The starting design is an antibody Fv that sits against a largely helical face of its target, a RusA family crossover junction endodeoxyribonuclease from Alphaproteobacteria. Every structure and binding effect described here is computed, and none has been measured.

Target: MWPELPIEFNVVGTPVSAQSKNTRAKAEWQEKVLAAAQSEVGYERWALMEERLSVSMYYFPQDPMPGDVDNIVKLTLDALAPNIYTEDHLIDRILVQRFNPEVSFSFADPSDTLVEAMTIGSPVLYVCIDEAPLRDLAQ

Starting design: VH: QVQLVQSGAEVKKPGASVKVSCKGSGYNFTVSFIHWVRQAPGQRLEWIGEIYVLDRVPKYNQKFKGRVTLTVDISASTAYMELSSLRSEDTAVYYCARDNVLIAWDIWGQGTLVTVSS VL: DVVMTQSPLSLPVTPGEPASISCRSSQSLVDSEGKTRLNWYLQKPGQSPQLLIYGGSNRASGVPDRFSGSGSGTDFTLKISRVEAEDVGVYYCMQSVADPETFGQGTKVEIK

Folding the sequences together gives this model.
């Protein structure tokens, strides 16, 4: 069985930067990411190999996140290859946004998975893998 | 079934090298560590090193002073340990083990006997 | 290196009786995240090691509840509440808080 896009999942925990010297912490984060994705799509060997992909990440930290928001990205995307998509070069678009605890925000028409992320409680990373948009692009 | 299967026993002369393979199946090979240990006859287990499979970065016990090389082939789900400049005291059973980072070393290979004799 | 010291090194037992194995480390086995990095393994005759206890006190999958781990910091104990014939072998404690990872000398449990 092969899942359809979008693929959505939540990863409970604090993302680890690729620049961290703590190899075990990096591996623990990557295991959590892969496990969450595989729980959503199943443990079969079907990986995305031809699609052009967009990966959206919304991070809800427990405390105001130190450092740069892009620190979330590299280890998270690396964990998903080759099991979810065959290669990182399939990704044409990355969206990442953090929502520090005191920030007010709202989503227009959030998915059930995104609502669940906000209900679980922080820290949590919402991830959505979908086709890269080619039409009606916003400026 | 989750398992690690190692290559067969080896007999080597002093000064030679040995390369032991460790093939994983039934689990996500990439997001795991593979550890290598050895056990000489009547001795305790001795850690040789580890490799994080996804980034292929090894870490070694300094005791082996650059004689050991750990590598992985992700497409073959196989880890390798090469030990060079063999000595008689390197005679041991060599094990690979998967480190489930959320638990511990929960899956071990069956062991590979390496005998170093003149 | 972190030194792991087991006691006793030889433990002859009568089936049905309890057994207790001590492991002491030369430094704390609690990592920077507060996790205890002490594991127990059993190596049955002719077999590779198998995980019994991780994190000081957590039983691995499939391990009977007659096995329990306790302790903290530098002093740890493995207990077998009622020894069975299949429990014979060498028990090792192992630390993964510091490189190199190190094992105790082993405790040989055998039927007397």
């Amino acid at each position: 069985m092969w899942p359809e896009l979008p693929i959505e999942f939540n990863v409970v925990g604090t993302p680890v930067s690729a620049q961290s010297k703590n190899t075990r912490a990096k591996a623990e984060w990557q295991e959590k990411v892969l496990a969450a994705a595989q729980s959503e799509v199943g443990y079969e060997r079907w990986a995305l190999m031809e699609e052009r992909l967009s990966v959206s990440m919304y991070y809800f930290p427990q405390d105001p996140m130190p450092g740069d928001v892009d620190n979330i990205v590299k280890l998270t995307l690396d964990a998903l290859a080759p099991n979810i998509y065959t290669e990182d070069h399939l990704i044409d678009r990355i969206l990442v946004q953090r929502f520090n605890p005191e920030v007010s925000f709202s989503f227009a028409d959030p998915s059930d998975t995104l609502v669940e992320a906000m209900t679980i409680g922080s820290p949590v990373l919402y991830v959505c893998i979908d086709e890269a948009p080619l039409r009606d692009l916003a400026q | 079934q989750v398992q690690l299967v190692q290559s067969g026993a080896e007999v080597k002369k002093p000064g030679a090298s040995v390369k032991v393979s460790c093939k994983g199946s039934g689990y996500n090979f990439t997001v795991s560590f593979i550890h290598w240990v050895r056990q000489a006859p009547g001795q305790r287990l001795e850690w040789i090193g580890e490799i994080y499979v996804l980034d292929r970065v090894p870490k070694y016990n300094q005791k082996f002073k650059g004689r050991v090389t750990l590598t992985v082939d992700i497409s073959a789900s196989t880890a390798y340990m090469e030990l060079s400049s063999l000595r008689s005291e390197d005679t041991a059973v060599y094990y690979c083990a998967r480190d489930n980072v959320l638990i511990a070393w929960d899956i071990w290979g069956q062991g590979t006997l390496v005998t170093v004799s003149s | 290196d972190v030194v792991m010291t087991q006691s006793p090194l030889s433990l002859p037992v009568t089936p049905g009786e309890p057994a207790s194995i001590s492991c002491r480390s030369s430094q704390s086995l609690v990592d920077s995240e507060g996790k205890t990095r002490l594991n127990w393994y059993l190596q049955k005759p002719g077999q590779s090691p198998q995980l019994l206890i991780y994190g000081g006190s957590n039983r691995a999958s499939g391990v009977p509840d007659r096995f329990s781990g306790s302790g903290s910091g530098t002093d740890f104990t493995l207990k077998i509440s009622r020894v069975e014939a299949e429990d014979v072998g060498v028990y090792y404690c192992m630390q993964s808080v510091a490189d190199p990872e190190t094992f105790g000398q082993g405790t040989k449990v055998e039927i007397k």

Numbering runs sequentially along each chain. Heavy-chain V31, F33, Y52, V101 and L102 cover the target's helical stretch from T23 to L34, while heavy-chain N28 and T30 add hydrogen bonds nearby. Salt bridges link heavy-chain D99 to target R24, and light-chain K35 and R37 to target E28. Each mutant is built from and compared with the incumbent, the best design so far.

## Mutant 1: CDR-H1

Q: What does heavy-chain T30E do?

A: Predicted affinity decreases. Threonine rests on target P82 and hydrogen-bonds to target N83, whereas the mutant cannot be placed reliably. A long, charged glutamate may fit poorly where a short polar side chain sits.

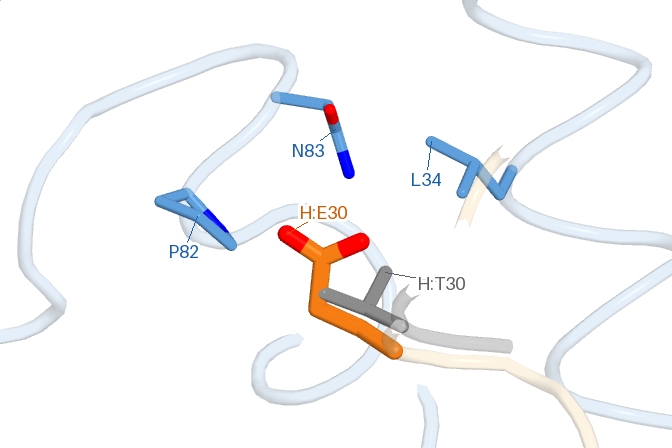
Heavy-chain T30E beside target L34, P82 and N83, with the old side chain gray, the new one orange and target residues blue. Throughout, dashed lines are the polar contacts of just the one model drawn; only those that persist from model to model count as bonds in the text.

## Mutant 2: CDR-H1 and CDR-H2

Q: How do the threonines of heavy-chain N28T + Y52T fare?

A: Predicted affinity decreases sharply. In the incumbent, asparagine touches target L34 and hydrogen-bonds to target Q38, while tyrosine lies on target A27 and hydrogen-bonds to target Q30. Threonine may lack the reach for either job, but the mutant's pose is uncertain and the effects cannot be separated.

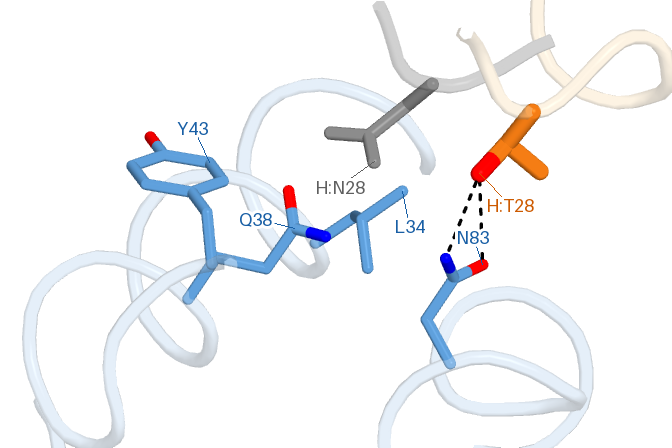
Heavy-chain N28T with target L34, Q38, Y43 and N83.

## Mutant 3: CDR-H2 and CDR-L1

Q: What follows from heavy-chain Y52Q + light-chain R37Y?

A: There is a large decrease in predicted affinity, and no dependable pose. Glutamine lacks the ring that covers target A27. Replacing the arginine removes a positive charge near target R24, but also the salt bridge to target E28. Either substitution could be responsible.

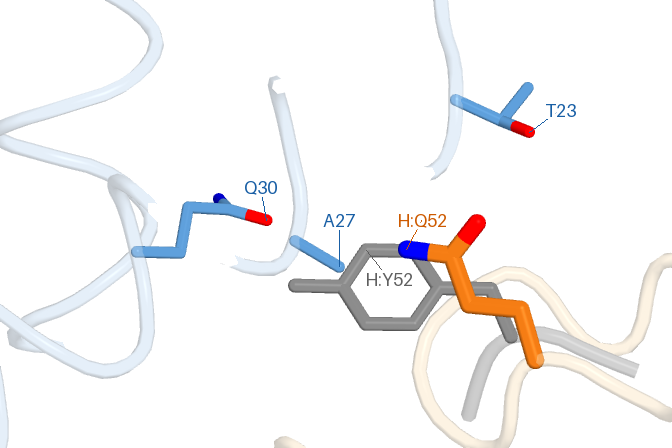
Heavy-chain Y52Q with target T23, A27 and Q30.

## Mutant 4: CDR-H2 and CDR-H3

Q: What should we expect of heavy-chain Y52P + V101Y?

A: Predicted affinity decreases steeply. The original tyrosine and valine both meet target A27, and valine also meets target E28 and E31. Proline may distort its loop, and the new ring may crowd the helix, though no trustworthy pose confirms either idea.

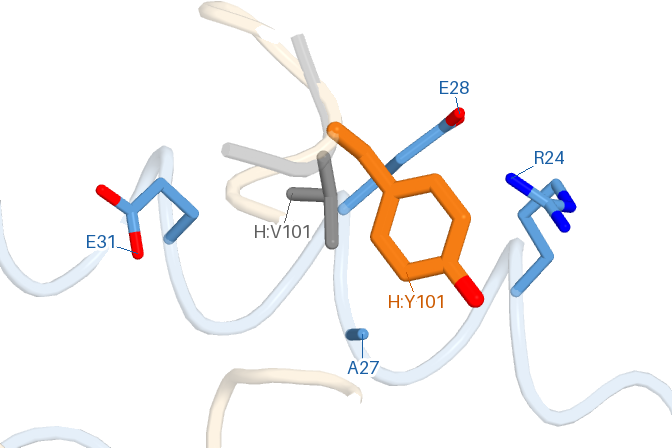
Heavy-chain V101Y with target R24, A27, E28 and E31.

## Mutant 5: CDR-H2

Q: How does another aromatic residue compare, in heavy-chain Y52W?

A: On its own, it greatly decreases predicted affinity, and the placement becomes unclear. Tryptophan is bulkier than tyrosine and lacks its hydroxyl, so the spot beside target A27 and Q30 seems to need more than aromatic character.

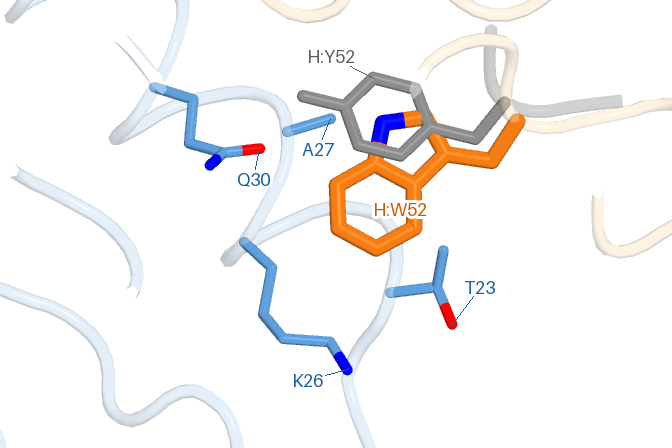
Heavy-chain Y52W with target T23, K26, A27 and Q30.

## Mutant 6: CDR-H2 and CDR-L1

Q: What happens when side chains shrink, in heavy-chain Y52G + light-chain E33D?

A: Predicted affinity decreases by a wide margin, with no reliable pose. Glycine has no side chain to offer target A27 or Q30, a plausible cause. Aspartate keeps the negative charge that, in the incumbent, lies close to the likewise negative target E28.

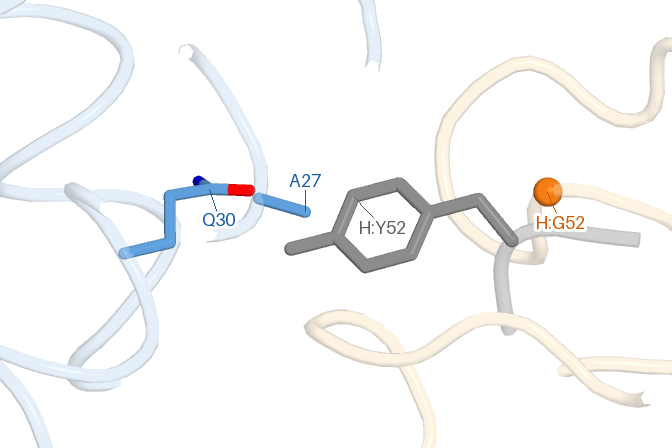
Heavy-chain Y52G with target A27 and Q30.

## Mutant 7: CDR-H1 and CDR-L1

Q: What do the rings of heavy-chain V31F + light-chain K35H bring?

A: They bring a large decrease in predicted affinity. Phenylalanine may be too big where valine nestles against target Q30, E31 and L34. Histidine, mostly neutral, is unlikely to replace lysine's salt bridge to target E28. Without a settled pose, both remain inferences.

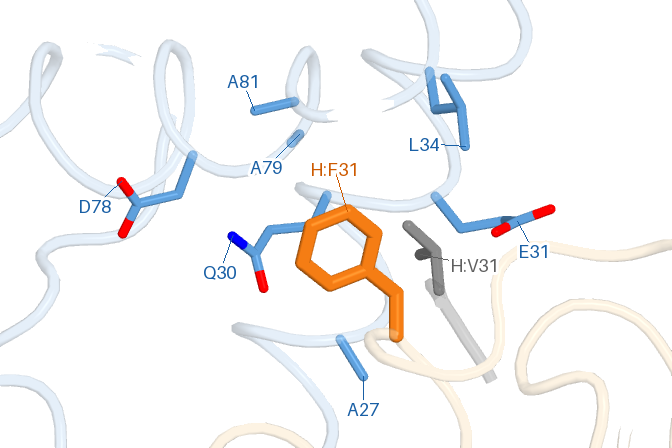
Heavy-chain V31F with target Q30, E31, L34, A79 and their neighbours.

## Mutant 8: CDR-H2 and CDR-L1

Q: Where does heavy-chain L54I + light-chain E33I land?

A: Predicted affinity decreases, so the starting design remains the incumbent. Leucine only grazes target Q30, D78, A79 and A81, and removing the glutamate should ease repulsion from target E28. These contacts do not explain the loss, and the mutant's own are uncertain.

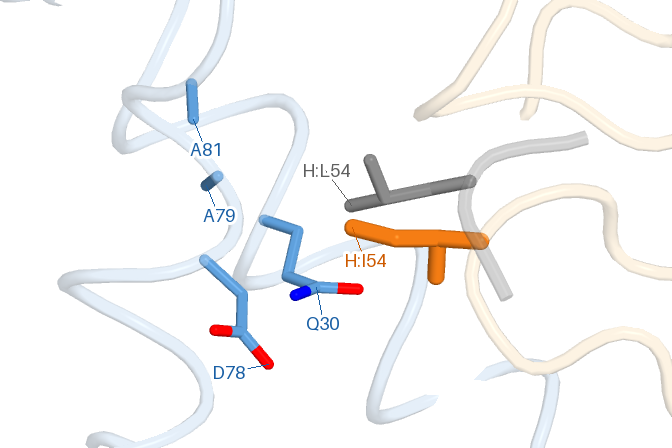
Heavy-chain L54I with target Q30, D78, A79 and A81.

## Mutant 9: CDR-H1 and CDR-L3

Q: What comes of heavy-chain S32G + light-chain E101Y?

A: Predicted affinity increases, and both substitutions enter the incumbent. Neither original residue holds a steady contact. Now glycine brushes target A27 and tyrosine hydrogen-bonds to target R24.

The pose also shifts. Heavy-chain N28 leaves target L34 and Q38 to rest on target P82 and hydrogen-bond to the backbone of target D78 and A81, while heavy-chain T30 loses its bond to target N83. Glycine may let its loop resettle, but neither substitution can take sole credit.

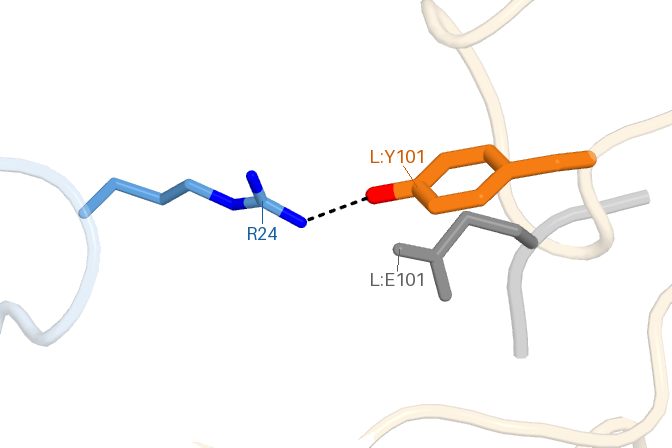
Light-chain E101Y with target R24.

## Mutant 10: CDR-H2

Q: How does the shifted interface respond to heavy-chain Y52L?

A: Predicted affinity decreases strongly. Tyrosine now lies across target T23, K26 and A27, whereas the leucine mutant finds no convincing pose. Together with the tryptophan result, this suggests that tyrosine's particular size and shape matter beyond hydrophobicity.

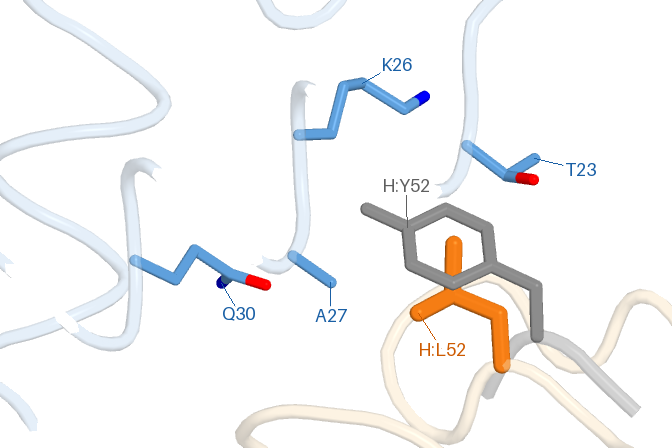
Heavy-chain Y52L with target T23, K26, A27 and Q30.

## Mutant 11: CDR-H3

Q: What does one extra methylene do, in heavy-chain D99E?

A: It increases predicted affinity and is carried forward. Both acids form a salt bridge with target R24. Elsewhere, heavy-chain N100 gains a hydrogen bond to target E31, and light-chain Y101 loses its bond to target R24. The longer side chain may preserve the charge pair while letting the loop sit better.

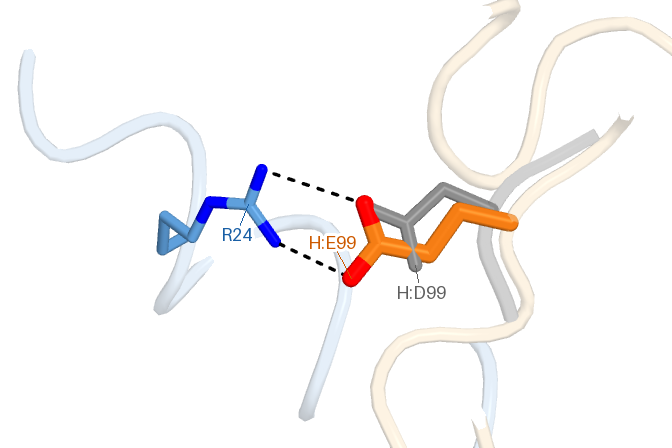
Heavy-chain D99E with target R24.

## Mutant 12: CDR-H1 and CDR-H2

Q: How does heavy-chain V31I + L54R fare?

A: Predicted affinity increases, making this the incumbent. Isoleucine keeps valine's contacts with target Q30 and E31 and extends to the nonpolar target L34 and A79. Where leucine only skims the surface, arginine lies against target L75 and forms a salt bridge with target D78, despite the nearby positive target K26 and K74. Light-chain Y101 also regains its bond to target R24. Fuller packing, the charge pair or both could explain the gain.

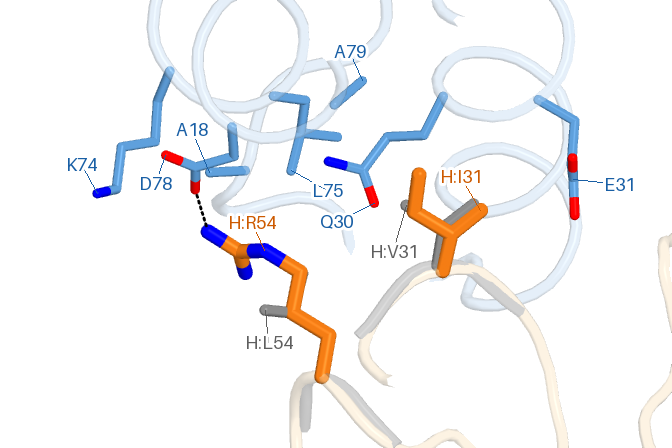
Heavy-chain V31I + L54R with target A18, Q30, E31, K74, L75, D78 and A79.

## Mutant 13: CDR-H1 and CDR-H2

Q: What is the effect of heavy-chain I31A + E50K?

A: A large decrease in predicted affinity follows. Alanine loses target L34 and A79 and scarcely reaches target Q30 and E31. The incumbent's glutamate forms a salt bridge with target R24, while lysine, with the opposite charge, finds no steady partner. New contacts from heavy-chain N28, Y52 and V101 apparently cannot compensate.

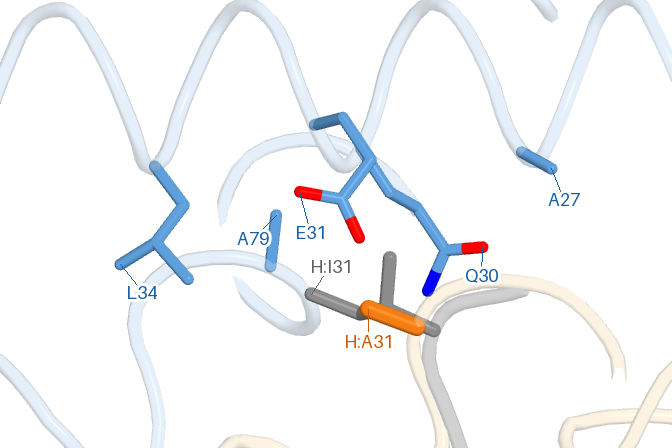
Heavy-chain I31A with target A27, Q30, E31, L34 and A79.

## Mutant 14: CDR-H1 and CDR-H2

Q: And heavy-chain I31E + E50I, at the same positions?

A: Again predicted affinity decreases greatly, this time without a credible pose. The new glutamate would bring negative charge toward target E31 and the nonpolar target L34, and the new isoleucine cannot form a salt bridge with target R24. Both probably contribute.

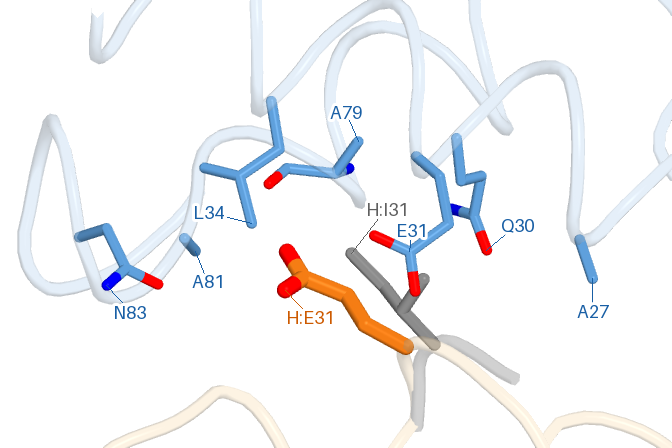
Heavy-chain I31E, laid onto the incumbent's pose, with target Q30, E31, L34, A79 and their neighbours.

## Mutant 15: CDR-H3

Q: What does a polar residue of similar size do, in heavy-chain L102N?

A: Predicted affinity decreases. Leucine's packing against target E28, E31 and K32 gives way to a backbone hydrogen bond with target E31. Heavy-chain V101 gains a similar bond, while heavy-chain N100 loses its bond to that residue. Charged side chains have nonpolar stems, and covering them seems worth more here.

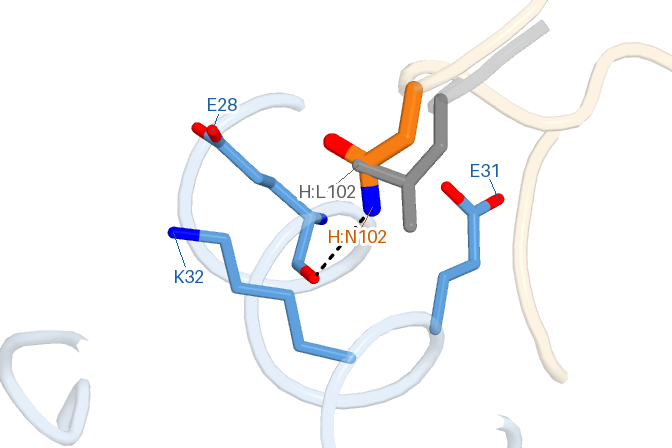
Heavy-chain L102N with target E28, E31 and K32.

## Mutant 16: CDR-H2

Q: How does heavy-chain E50Q + Y52T compare?

A: The pair decreases predicted affinity severely. Neutral glutamine reduces the salt bridge with target R24 to a glancing touch. Threonine keeps tyrosine's contact with target T23 but misses target K26 and A27. Heavy-chain D55 newly meets target T23 and some like charges move apart, seemingly too little to offset the losses.

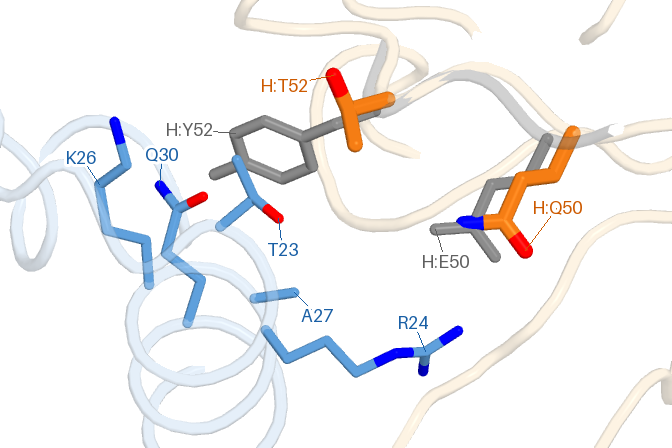
Heavy-chain E50Q + Y52T with target T23, R24, K26, A27 and Q30.

## Mutant 17: CDR-H1

Q: What happens with heavy-chain G32I + F33Q?

A: Predicted affinity decreases sharply, and the pose is unresolved. Isoleucine may not fit where glycine approaches target A27, and glutamine lacks the flat ring that phenylalanine spreads over target T23, R24 and A27. Neither effect is isolated.

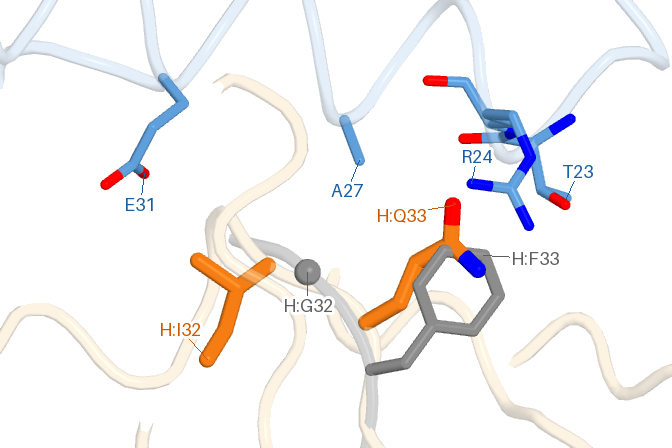
Heavy-chain G32I + F33Q with target T23, R24, A27 and E31.

## What this target wants

The best design overall is mutant 12, whose predicted affinity is far above that of the start and whose interface is confidently modelled. It carries heavy-chain V31I + S32G + L54R + D99E and light-chain E101Y.

Final design: VH: QVQLVQSGAEVKKPGASVKVSCKGSGYNFTIGFIHWVRQAPGQRLEWIGEIYVRDRVPKYNQKFKGRVTLTVDISASTAYMELSSLRSEDTAVYYCARENVLIAWDIWGQGTLVTVSS VL: DVVMTQSPLSLPVTPGEPASISCRSSQSLVDSEGKTRLNWYLQKPGQSPQLLIYGGSNRASGVPDRFSGSGSGTDFTLKISRVEAEDVGVYYCMQSVADPYTFGQGTKVEIK

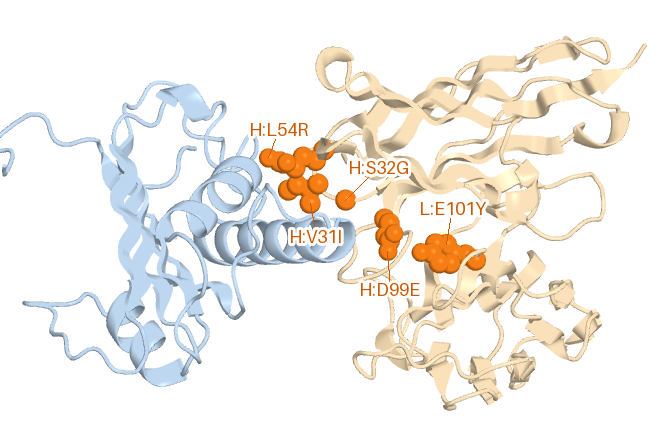
The whole final complex, with the target pale blue, the binder pale orange and side chains that differ from the start as orange spheres.

The predictions favor close, well-shaped packing along the target's helix. The clearest case is tyrosine at heavy-chain 52, over target T23, K26 and A27: every mutant replacing it fares far worse, including tryptophan and leucine alone. Leucine at heavy-chain 102 is favored over asparagine against target E28, E31 and K32. Heavy-chain I31, F33 and V101 complete the nonpolar surface, with a small heavy-chain G32 alongside, though the evidence for these comes from paired substitutions.

Around that core, the predictions favor complementary polar groups. Target R24 is met by acidic heavy-chain E50 and E99, with glutamate preferred to aspartate at the latter, and by a hydrogen bond from light-chain Y101. Positive light-chain K35 and heavy-chain R54 pair with target E28 and D78 respectively, and heavy-chain D55 pairs with target K26. Heavy-chain N28 hydrogen-bonds to the backbone of target D78 and A81, and heavy-chain N100 to target E31.

The predictions argue against replacing heavy-chain Y52, putting glutamate at heavy-chain 30 or putting asparagine at heavy-chain 102. With less certainty, they also discourage removing the acid at heavy-chain 50 and making heavy-chain 31 tiny, aromatic or acidic.